A cysteine that helps hold the catalytic metal marks the site on bacterial peptide deformylase addressed here by a nanobody. All structures are computed, and each reported change in binding reflects how a prediction model rates that variant's interface, with nothing measured.

Target sequence: MKLKLVKGANQEILRTRCDEVLDFDSDLEKLVESMKKMMVKSRGVGIAAPQVDINARIFIFTKNVDREDVGNQIVEAINPVVLNVSTDTILGEEGCLSLPGVYGNVRRPLDCMVSYFNAKGEKITENLRGFDARVFLHELDHLNGVLFIDKLEDQIAM

Starting nanobody: QVQLQESGGGLVQPGGSLRLSCAASGRTISGRPASWFRQAPGKEREFVAVAFGGDGETFYADSVQGRFTVSRDDAKNTVYLQMNSLKPEDTAVYYCAILSGGRVGLLYYYWGQGTQVTVSS

Folding the sequences together gives this model.
């Protein structure tokens, strides 16, 4: 399957609330694998289905990027939800593969409790902290048609 | 100070094989993505292969799938690229890259100096 990155803040798919995945089949597994390859090829920390012109509640994220003591893992998240967030927040720099050269600071909860499915249809529930929480919440925003530029506290416009 | 040193490049005939090595110092590669990229003259640097440290998962560019094998020896702090069935189109400088950090949207890498691979009759 060949995927192509969608670029531009005004692209309709990037502003769409994506549909839930209903069928956990071999086509889903092929899509997930193709998204992982696109993310890796593009040097991304994460990638969401609308960024590759797919209307589905799927994203890929890389866990433990900021950890020296734990191996990095590429994880698919299907039909993800946030169950709880911390009251503490932290400011951090964000960009995205669909808005090349655009960066800015976004305030997000420090931690979150989340639930999602893998491509086999298995449910995962976990606490994410720090950078992992930021990545998850950033990618979840894509599935709701929200871009990080909507949440800037310190704008760096092109 | 992190340093990456590639070796094993050279001139080879089409259909031949080479094995590239990248020795890292100043940072362990254990647990970290260890990657190969390449750059042909007049072209942008492109992804070739990556070996993740956690589950040992590997990914390859479509152009090299089935011909190249990436591997790692974390005890020697070294990553390898076995290149088989080489084609003239594989001619490039090959770079080793180890994760240095990142932000949401992009990973940053430490880069080696590169090793030239030339596939020519």
């Amino acid at each position: 399957m060949k995927l192509k990155l969608v670029k531009g803040a005004n692209q309709e798919i990037l502003r769409t609330r994506c549909d839930e995945v209903l069928d956990f089949d071999s086509d889903l597994e092929k899509l997930v694998e193709s998204m992982k390859k696109m993310m890796v090829k593009s040097r991304g920390v994460g990638i969401a289905a609308p960024q590759v012109d797919i209307n589905a509640r799927i994203f890929i994220f890389t866990k433990n990027v900021d950890r020296e003591d734990v191996g990095n893992q590429i994880v698919e998240a299907i039909n993800p939800v946030v169950l709880n967030v911390s009251t503490d927040t932290i400011l951090g720099e964000e960009g995205c593969l669909s808005l090349p050269g655009v960066y800015g600071n976004v305030r997000r909860p420090l931690d979150c409790m989340v639930s999602y499915f893998n491509a086999k249809g298995e449910k995962i529930t976990e606490n994410l902290r720090g950078f992992d929480a930021r990545v998850f919440l950033h990618e979840l925003d894509h599935l709701n048609g929200v871009l990080f530029i909507d949440k800037l506290e310190d704008q760096i416009a092109m | 100070q992190v340093q990456l040193q590639e070796s094993g490049g050279g001139l080879v005939q089409p259909g031949g094989s080479l094995r590239l090595s990248c020795a890292a110092s100043g940072r362990t590669i254990s647990g970290r993505p260890a990657s190969w990229f390449r750059q042909a003259p007049g072209k942008e640097r492109e992804f070739v292969a990556v070996a993740f440290g956690g589950d040992g998962e590997t990914f390859y560019a479509d152009s090299v799938q089935g011909r190249f094998t990436v591997s790692r020896d974390d005890a020697k702090n070294t990553v390898y690229l076995q290149m088989n069935s080489l084609k003239p189109e594989d001619t490039a400088v090959y770079y080793c890259a180890i994760l240095s950090g990142g932000r949401v949207g992009l990973l940053y890498y430490y880069w080696g100096q590169g090793t030239q691979v030339t596939v020519s009759s």

Both chains are numbered sequentially, without an antibody numbering scheme. In the starting model, the binder's CDR3 lies along the target loops R43–V45 and G95–L97, the latter carrying that cysteine, C96. The binder's F47, V50, F52 and F59 cover target V40, while CDR1 meets target E68 and N72. Every swap is in the binder, and each variant is compared with the baseline, the best design up to that point.

With R103M/G105W, the modelled interface deteriorates sharply, and the binder cannot be placed reliably. Its R103 originally rests against target E93, while G105 sits between the two target loops, scarcely touching either. An indole may be too bulky there, and methionine removes a positive charge beside an acid, but the two effects cannot be separated.

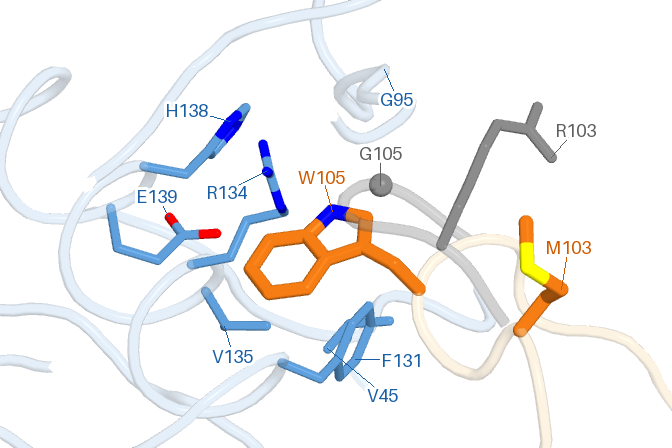
R103M/G105W is laid onto the earlier pose near target V45, G95, H138 and E139, with old side chains gray, new ones orange and target residues blue. Only one of the repeated predictions is pictured each time, with dashes for its possible hydrogen bonds; the discussion ignores those that don't recur across predictions.

E57S/L107F makes the modelled interface deteriorate. In CDR2, serine removes a like-charge approach to target E33 but finds no lasting partner. In CDR3, F107 keeps leucine's backbone hydrogen bond to target R43 and its packing on R43, G44, V45 and V65, and adds T62. These apparently favorable changes do not explain the decline.

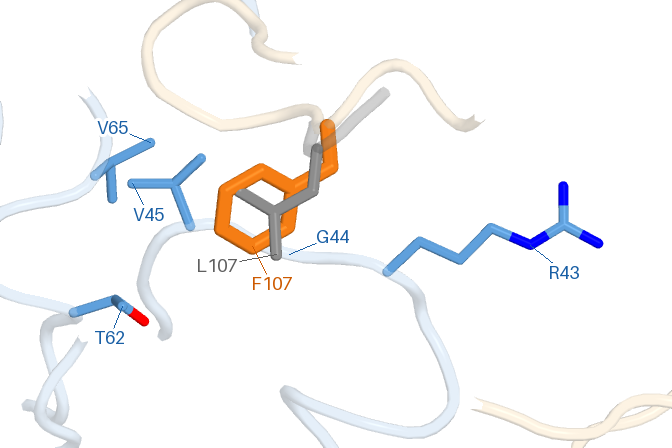
L107F is shown with target R43, G44, V45, T62 and V65.

For G102K/L107D, the modelled interface deteriorates so far that no dependable pose remains. Binder G102 only grazes target V65 and F131, and lysine may not fit in its place. Aspartate puts a charge where leucine covered target V45 and V65, which is probably costly despite the nearby R43.

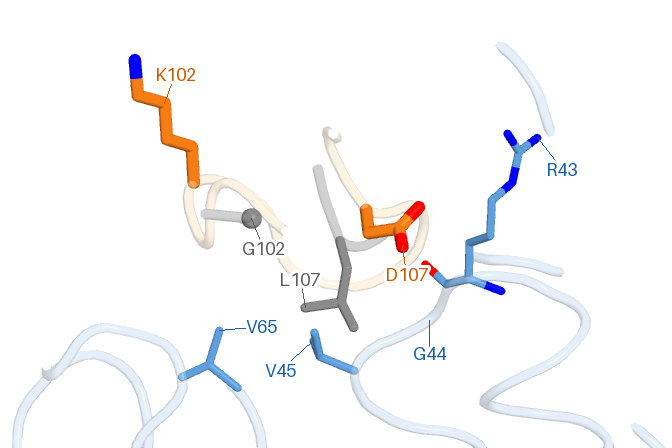
G102K/L107D is shown with target R43, G44, V45 and V65.

R27H/R103Y also brings a large deterioration, leaving the modelled complex unsettled. The swaps remove the arginine in CDR1 that forms a salt bridge with target E68 and the one in CDR3 that lies against target E93. Less positive charge facing these acids is a plausible cause.

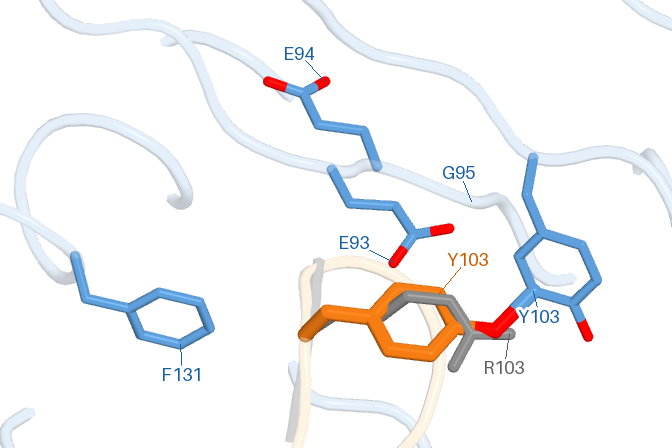
R103Y is shown with target E93, E94, G95, Y103 and F131.

Under R103Q/Y109L, the modelled interface deteriorates heavily and the binder's placement becomes uncertain. Glutamine is polar but lacks arginine's reach and charge beside target E93. Leucine replaces a CDR3 ring that leans on target R43, and its share of the loss is unknown.

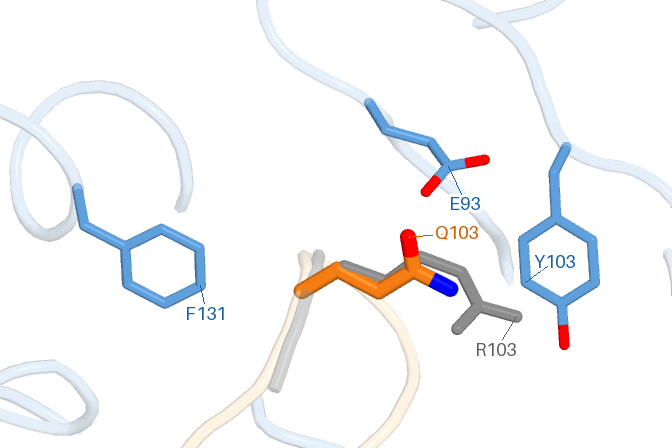
R103Q is shown with target E93, Y103 and F131.

V104W/L106F causes a steep deterioration, with no reliable model of the interface. Binder V104 nestles among target E94, F131, R134, V135 and H138 while its backbone bonds to G95, and L106 touches target R43. The enclosed space around the valine is probably too small for tryptophan, although the phenylalanine may contribute.

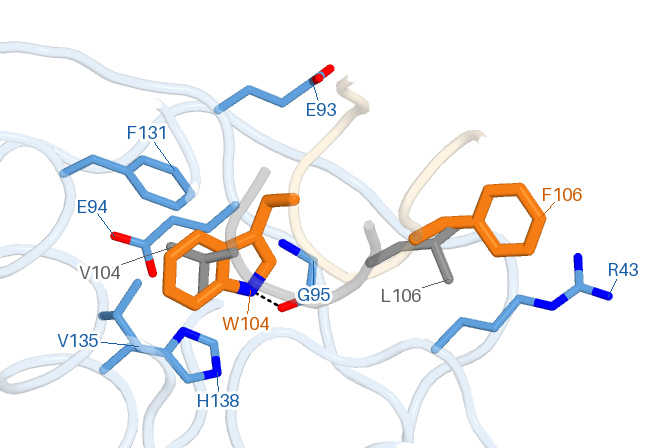
V104W/L106F is shown with target R43, E94, G95, F131, V135 and H138.

With G31W/L107I, the modelled interface again deteriorates greatly and loses its defined pose. The backbone of binder G31 bonds to that of target N72, a close approach that may depend on glycine's small size and flexibility. Isoleucine retains leucine's hydrophobicity beside target V45 and V65 but changes its shape, so either swap could be responsible.

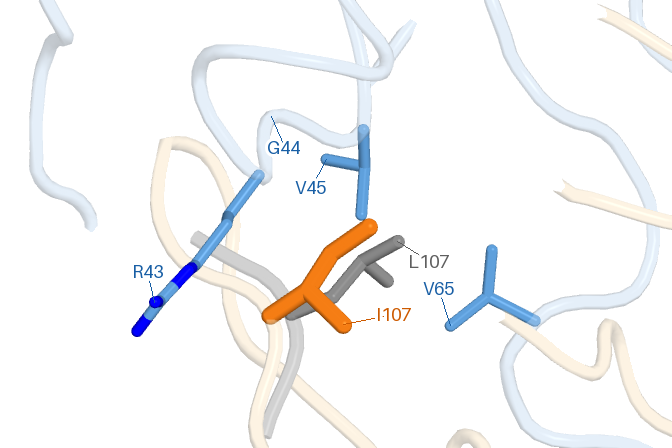
L107I is shown with target R43, G44, V45 and V65.

G102S/L107E deteriorates the modelled interface severely, and no trustworthy pose emerges. Glutamate, like aspartate before it, brings an acid to the target's V45 and V65. Both acids are accompanied by loss of binder G102, however, so a need for glycine in this stretch of CDR3 would explain the results equally well.

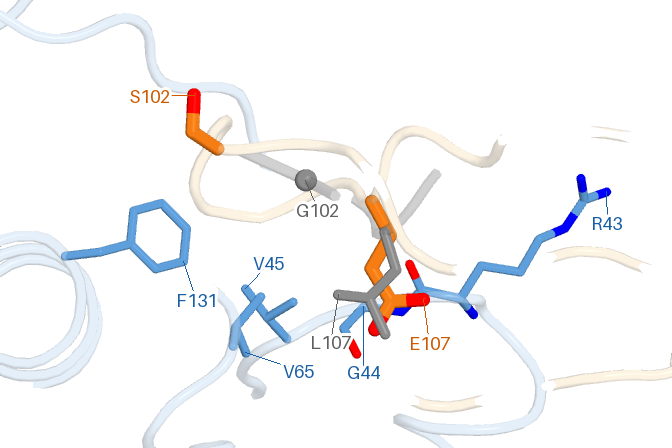
G102S/L107E is shown with target R43, G44, V45, V65 and F131.

With L106N/L107V, the modelled interface improves greatly, and the variant becomes the baseline. N106 gives up leucine's packing on target R43 and only brushes its surroundings. V107 keeps the backbone bond to R43 and packs on R43 and V45, releasing G44 and V65. Elsewhere, binder F59 gains target E33, and binder R32 loses its salt bridge to E68. The contacts do not explain so large a gain, though smaller side chains may let CDR3 settle more easily.

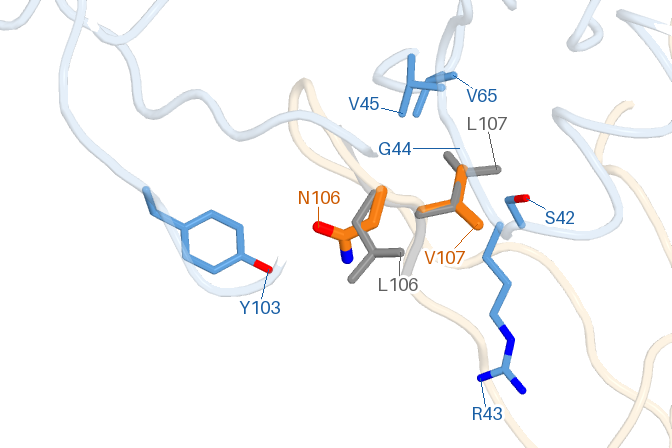
L106N/L107V is shown with target R43, G44, V45, V65 and Y103.

V104S/N106R produces a large deterioration, leaving the modelled binder without a secure position. Serine offers less nonpolar surface than valine to target F131 and V135. Arginine places a long, positive side chain close to target R43, where crowding or repulsion is possible. The pair does not reveal which matters.

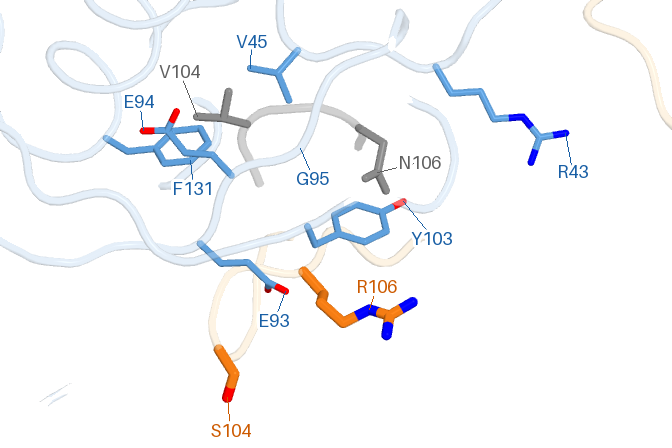
V104S/N106R is laid onto the earlier pose near target R43, V45, E94, G95 and F131.

The modelled interface deteriorates markedly with R103K/G105A, although a pose survives. K103 retains the baseline's salt bridge to target E93 but loses arginine's hydrogen bond to target Y103. A105 packs on target G95 and C96, while binder V104 loses its backbone bond to G95 and its hold on F131 and V135. The swaps seem to unseat the tip of CDR3, which new contacts from binder R32 and N106 do not offset.

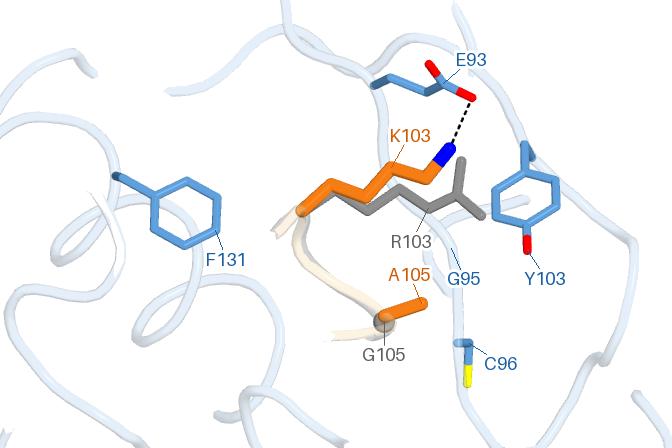
R103K/G105A is shown with target E93, G95, C96, Y103 and F131.

G105Q/Y109V improves the modelled interface and is carried forward. Where glycine made only glancing contact, Q105 forms backbone bonds with target V45 and G95. It also hydrogen-bonds to Q51, E139 and the backbone of G46 and L97, and packs against H138. A slender side chain ending in an amide appears well matched to this polar pocket, although the swap is not tested alone. V109 touches target R43 as tyrosine did. The pose shifts too: binder G31 moves its backbone bond from target N72 to D66, and binder T28 and S30 meet E68 as R27 loses its salt bridge.

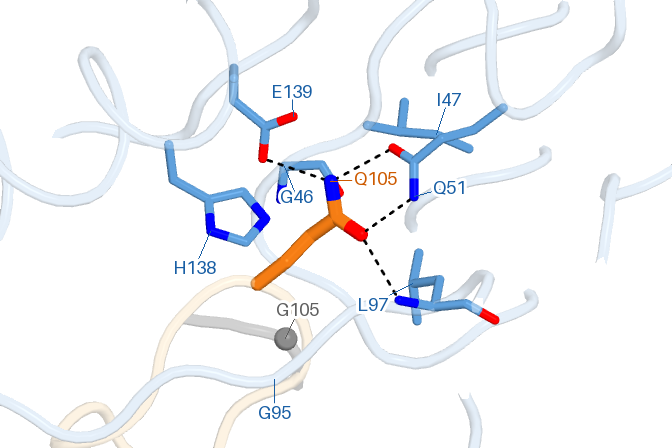
G105Q is shown with target G46, Q51, G95, L97, H138 and E139.

After S30G/E57M, the modelled interface deteriorates. Glycine largely gives up serine's packing on target E68, and methionine loses the contact that E57 makes with target I74 in this baseline. Binder R27 and R32 regain salt bridges to E68, but G31 and R32 lose their bonds to D66. This suggests that the CDR1 arrangement around target D66 is the more useful one.

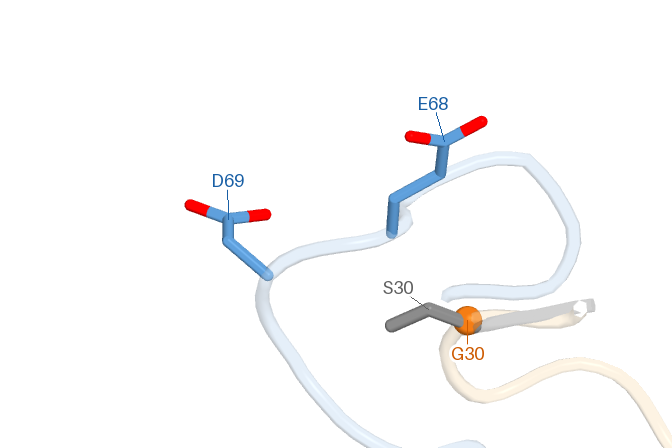
S30G is shown with target E68 and D69.

S100P/R103M leads to a major deterioration, and the modelled pose is no longer credible. Binder S100 hydrogen-bonds to target D66, whereas proline has no hydroxyl and constrains the backbone. Methionine cannot reproduce the salt bridge from R103 to target E93. Both ends of this short CDR3 segment thus lose a polar partner.

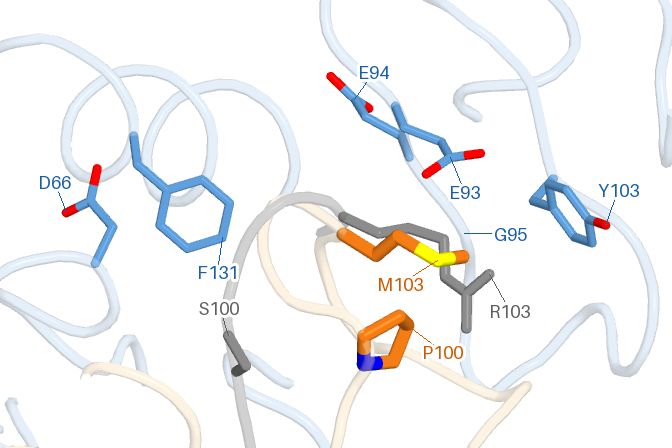
S100P/R103M is shown with target D66, E93, E94, Y103 and F131.

With G102E/V104I, the modelled interface deteriorates drastically and yields no firm pose. Binder G102 lies near target D66 and E93, which would be expected to repel glutamate. Isoleucine enlarges a residue already enclosed by target F131, V135 and H138, and may disturb its backbone bonds to E93 and G95.

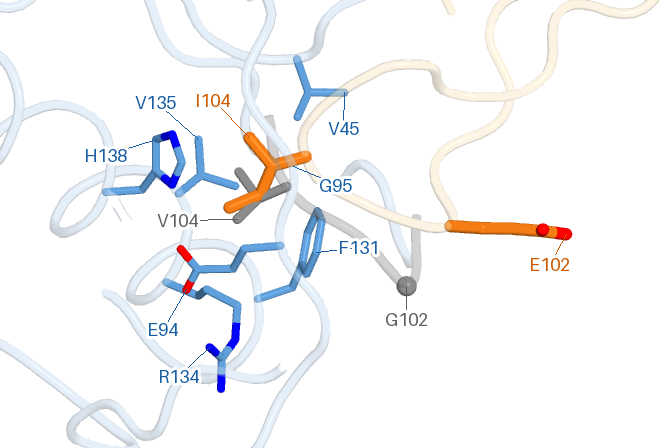
G102E/V104I is shown with target E94, G95, F131, V135 and H138.

F52W/G53I makes the modelled interface deteriorate substantially. In CDR2, W52 keeps phenylalanine's contacts with target V40, T62, N72 and I74 and adds M39. I53 packs on target G71 and N72 but loses the hydrogen bonds that glycine's backbone made with N72. The extra packing apparently does not repay that loss, though the larger ring may also fit poorly.

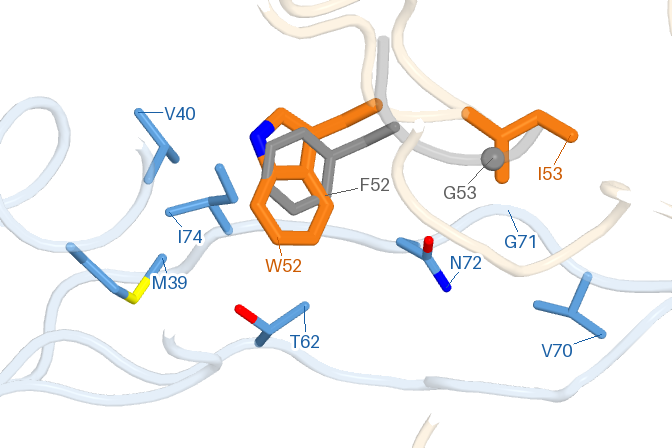
F52W/G53I is shown with target M39, V40, T62, G71, N72 and I74.

For V104S/V107Y, the modelled interface improves, giving a new baseline. Valine at 107 had come to touch only target V45, whereas tyrosine restores the backbone bond to R43 and covers R43, G44, V45 and V65. S104 keeps the bond to target G95 and packing on R134, V135 and H138, but lets go of E93, E94 and F131. Binder N106 also loses target L97. The tyrosine plausibly supplies the gain, yet phenylalanine made similar contacts in a poorer variant. V104S likewise fared badly alongside N106R, so both positions may depend on their neighbors.

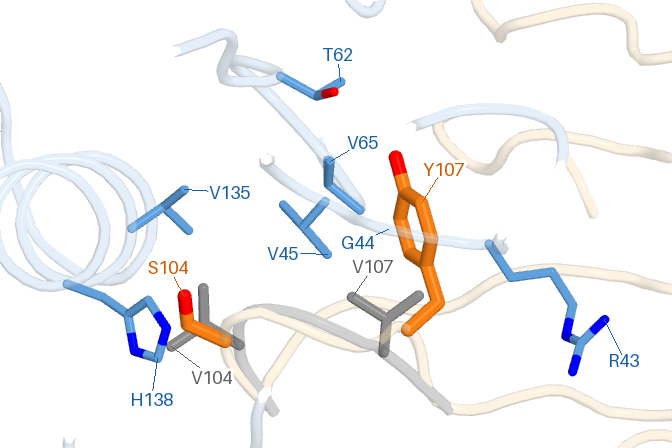
V104S/V107Y is shown with target R43, G44, V45, V65, V135 and H138.

G31R/F52G deteriorates the modelled interface profoundly, leaving no convincing pose. Arginine replaces a glycine whose backbone bonds to target D66 and N72, and may obstruct that approach despite the acids nearby. Glycine at 52 removes the ring spanning target V40, T62, N72 and I74, probably leaving a gap.

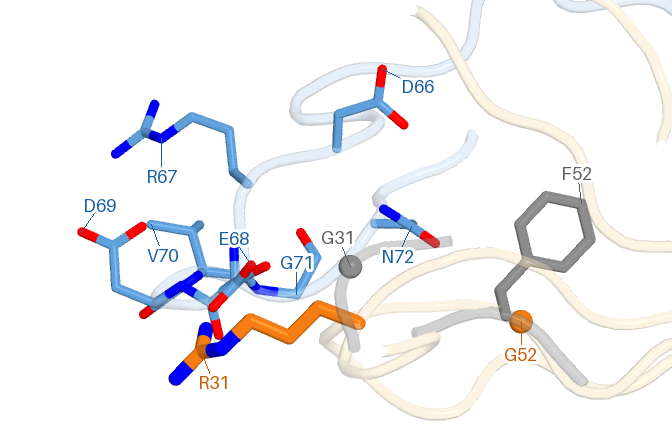
G31R/F52G is laid onto the earlier pose near target D66, R67, E68, V70 and N72.

The best design overall carries V104S/G105Q/N106 (from L106N)/L107Y/Y109V. Its modelled interface is greatly improved over the start and is predicted with confidence.

Final nanobody: QVQLQESGGGLVQPGGSLRLSCAASGRTISGRPASWFRQAPGKEREFVAVAFGGDGETFYADSVQGRFTVSRDDAKNTVYLQMNSLKPEDTAVYYCAILSGGRSQNYYVYWGQGTQVTVSS

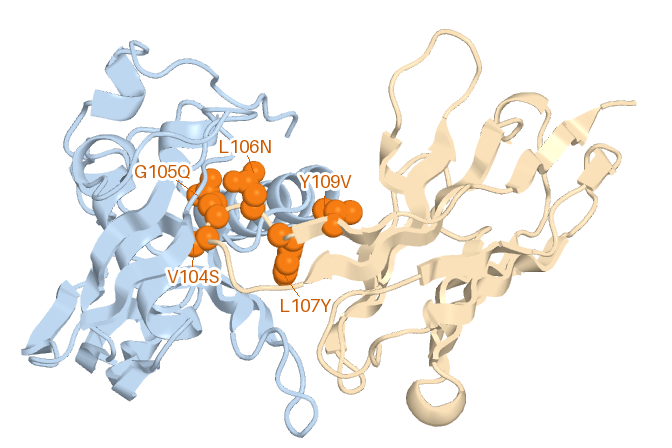
The final complex is shown with the target pale blue, the binder pale orange and side chains that differ from the start as orange spheres.

For this target, the predictions favor a CDR3 that forms backbone bonds with target R43, V45 and G95 and offers glutamine at 105 to the pocket around Q51 and E139. Beside it they favor a small residue at 104, asparagine at 106 next to target C96, and an uncharged side chain at 107, here tyrosine, over target V45 and V65. Arginine stays at 103, facing target E93, since every variant replacing it is much poorer. Binder F47, V50, F52 and F59 provide hydrophobic cover for target V40, while F37, V109 and W111 flank target R43. Binder R32 and S100 supply a positive charge and a hydroxyl to target D66.

The predictions disfavor replacing the binder's glycines at 31, 53 and 102, enlarging 104, and placing tryptophan at 105, long or aromatic groups at 106, or acids at 107. Because all swaps come in pairs, these preferences are inferences about combinations, and added contacts alone do not ensure stronger predicted binding.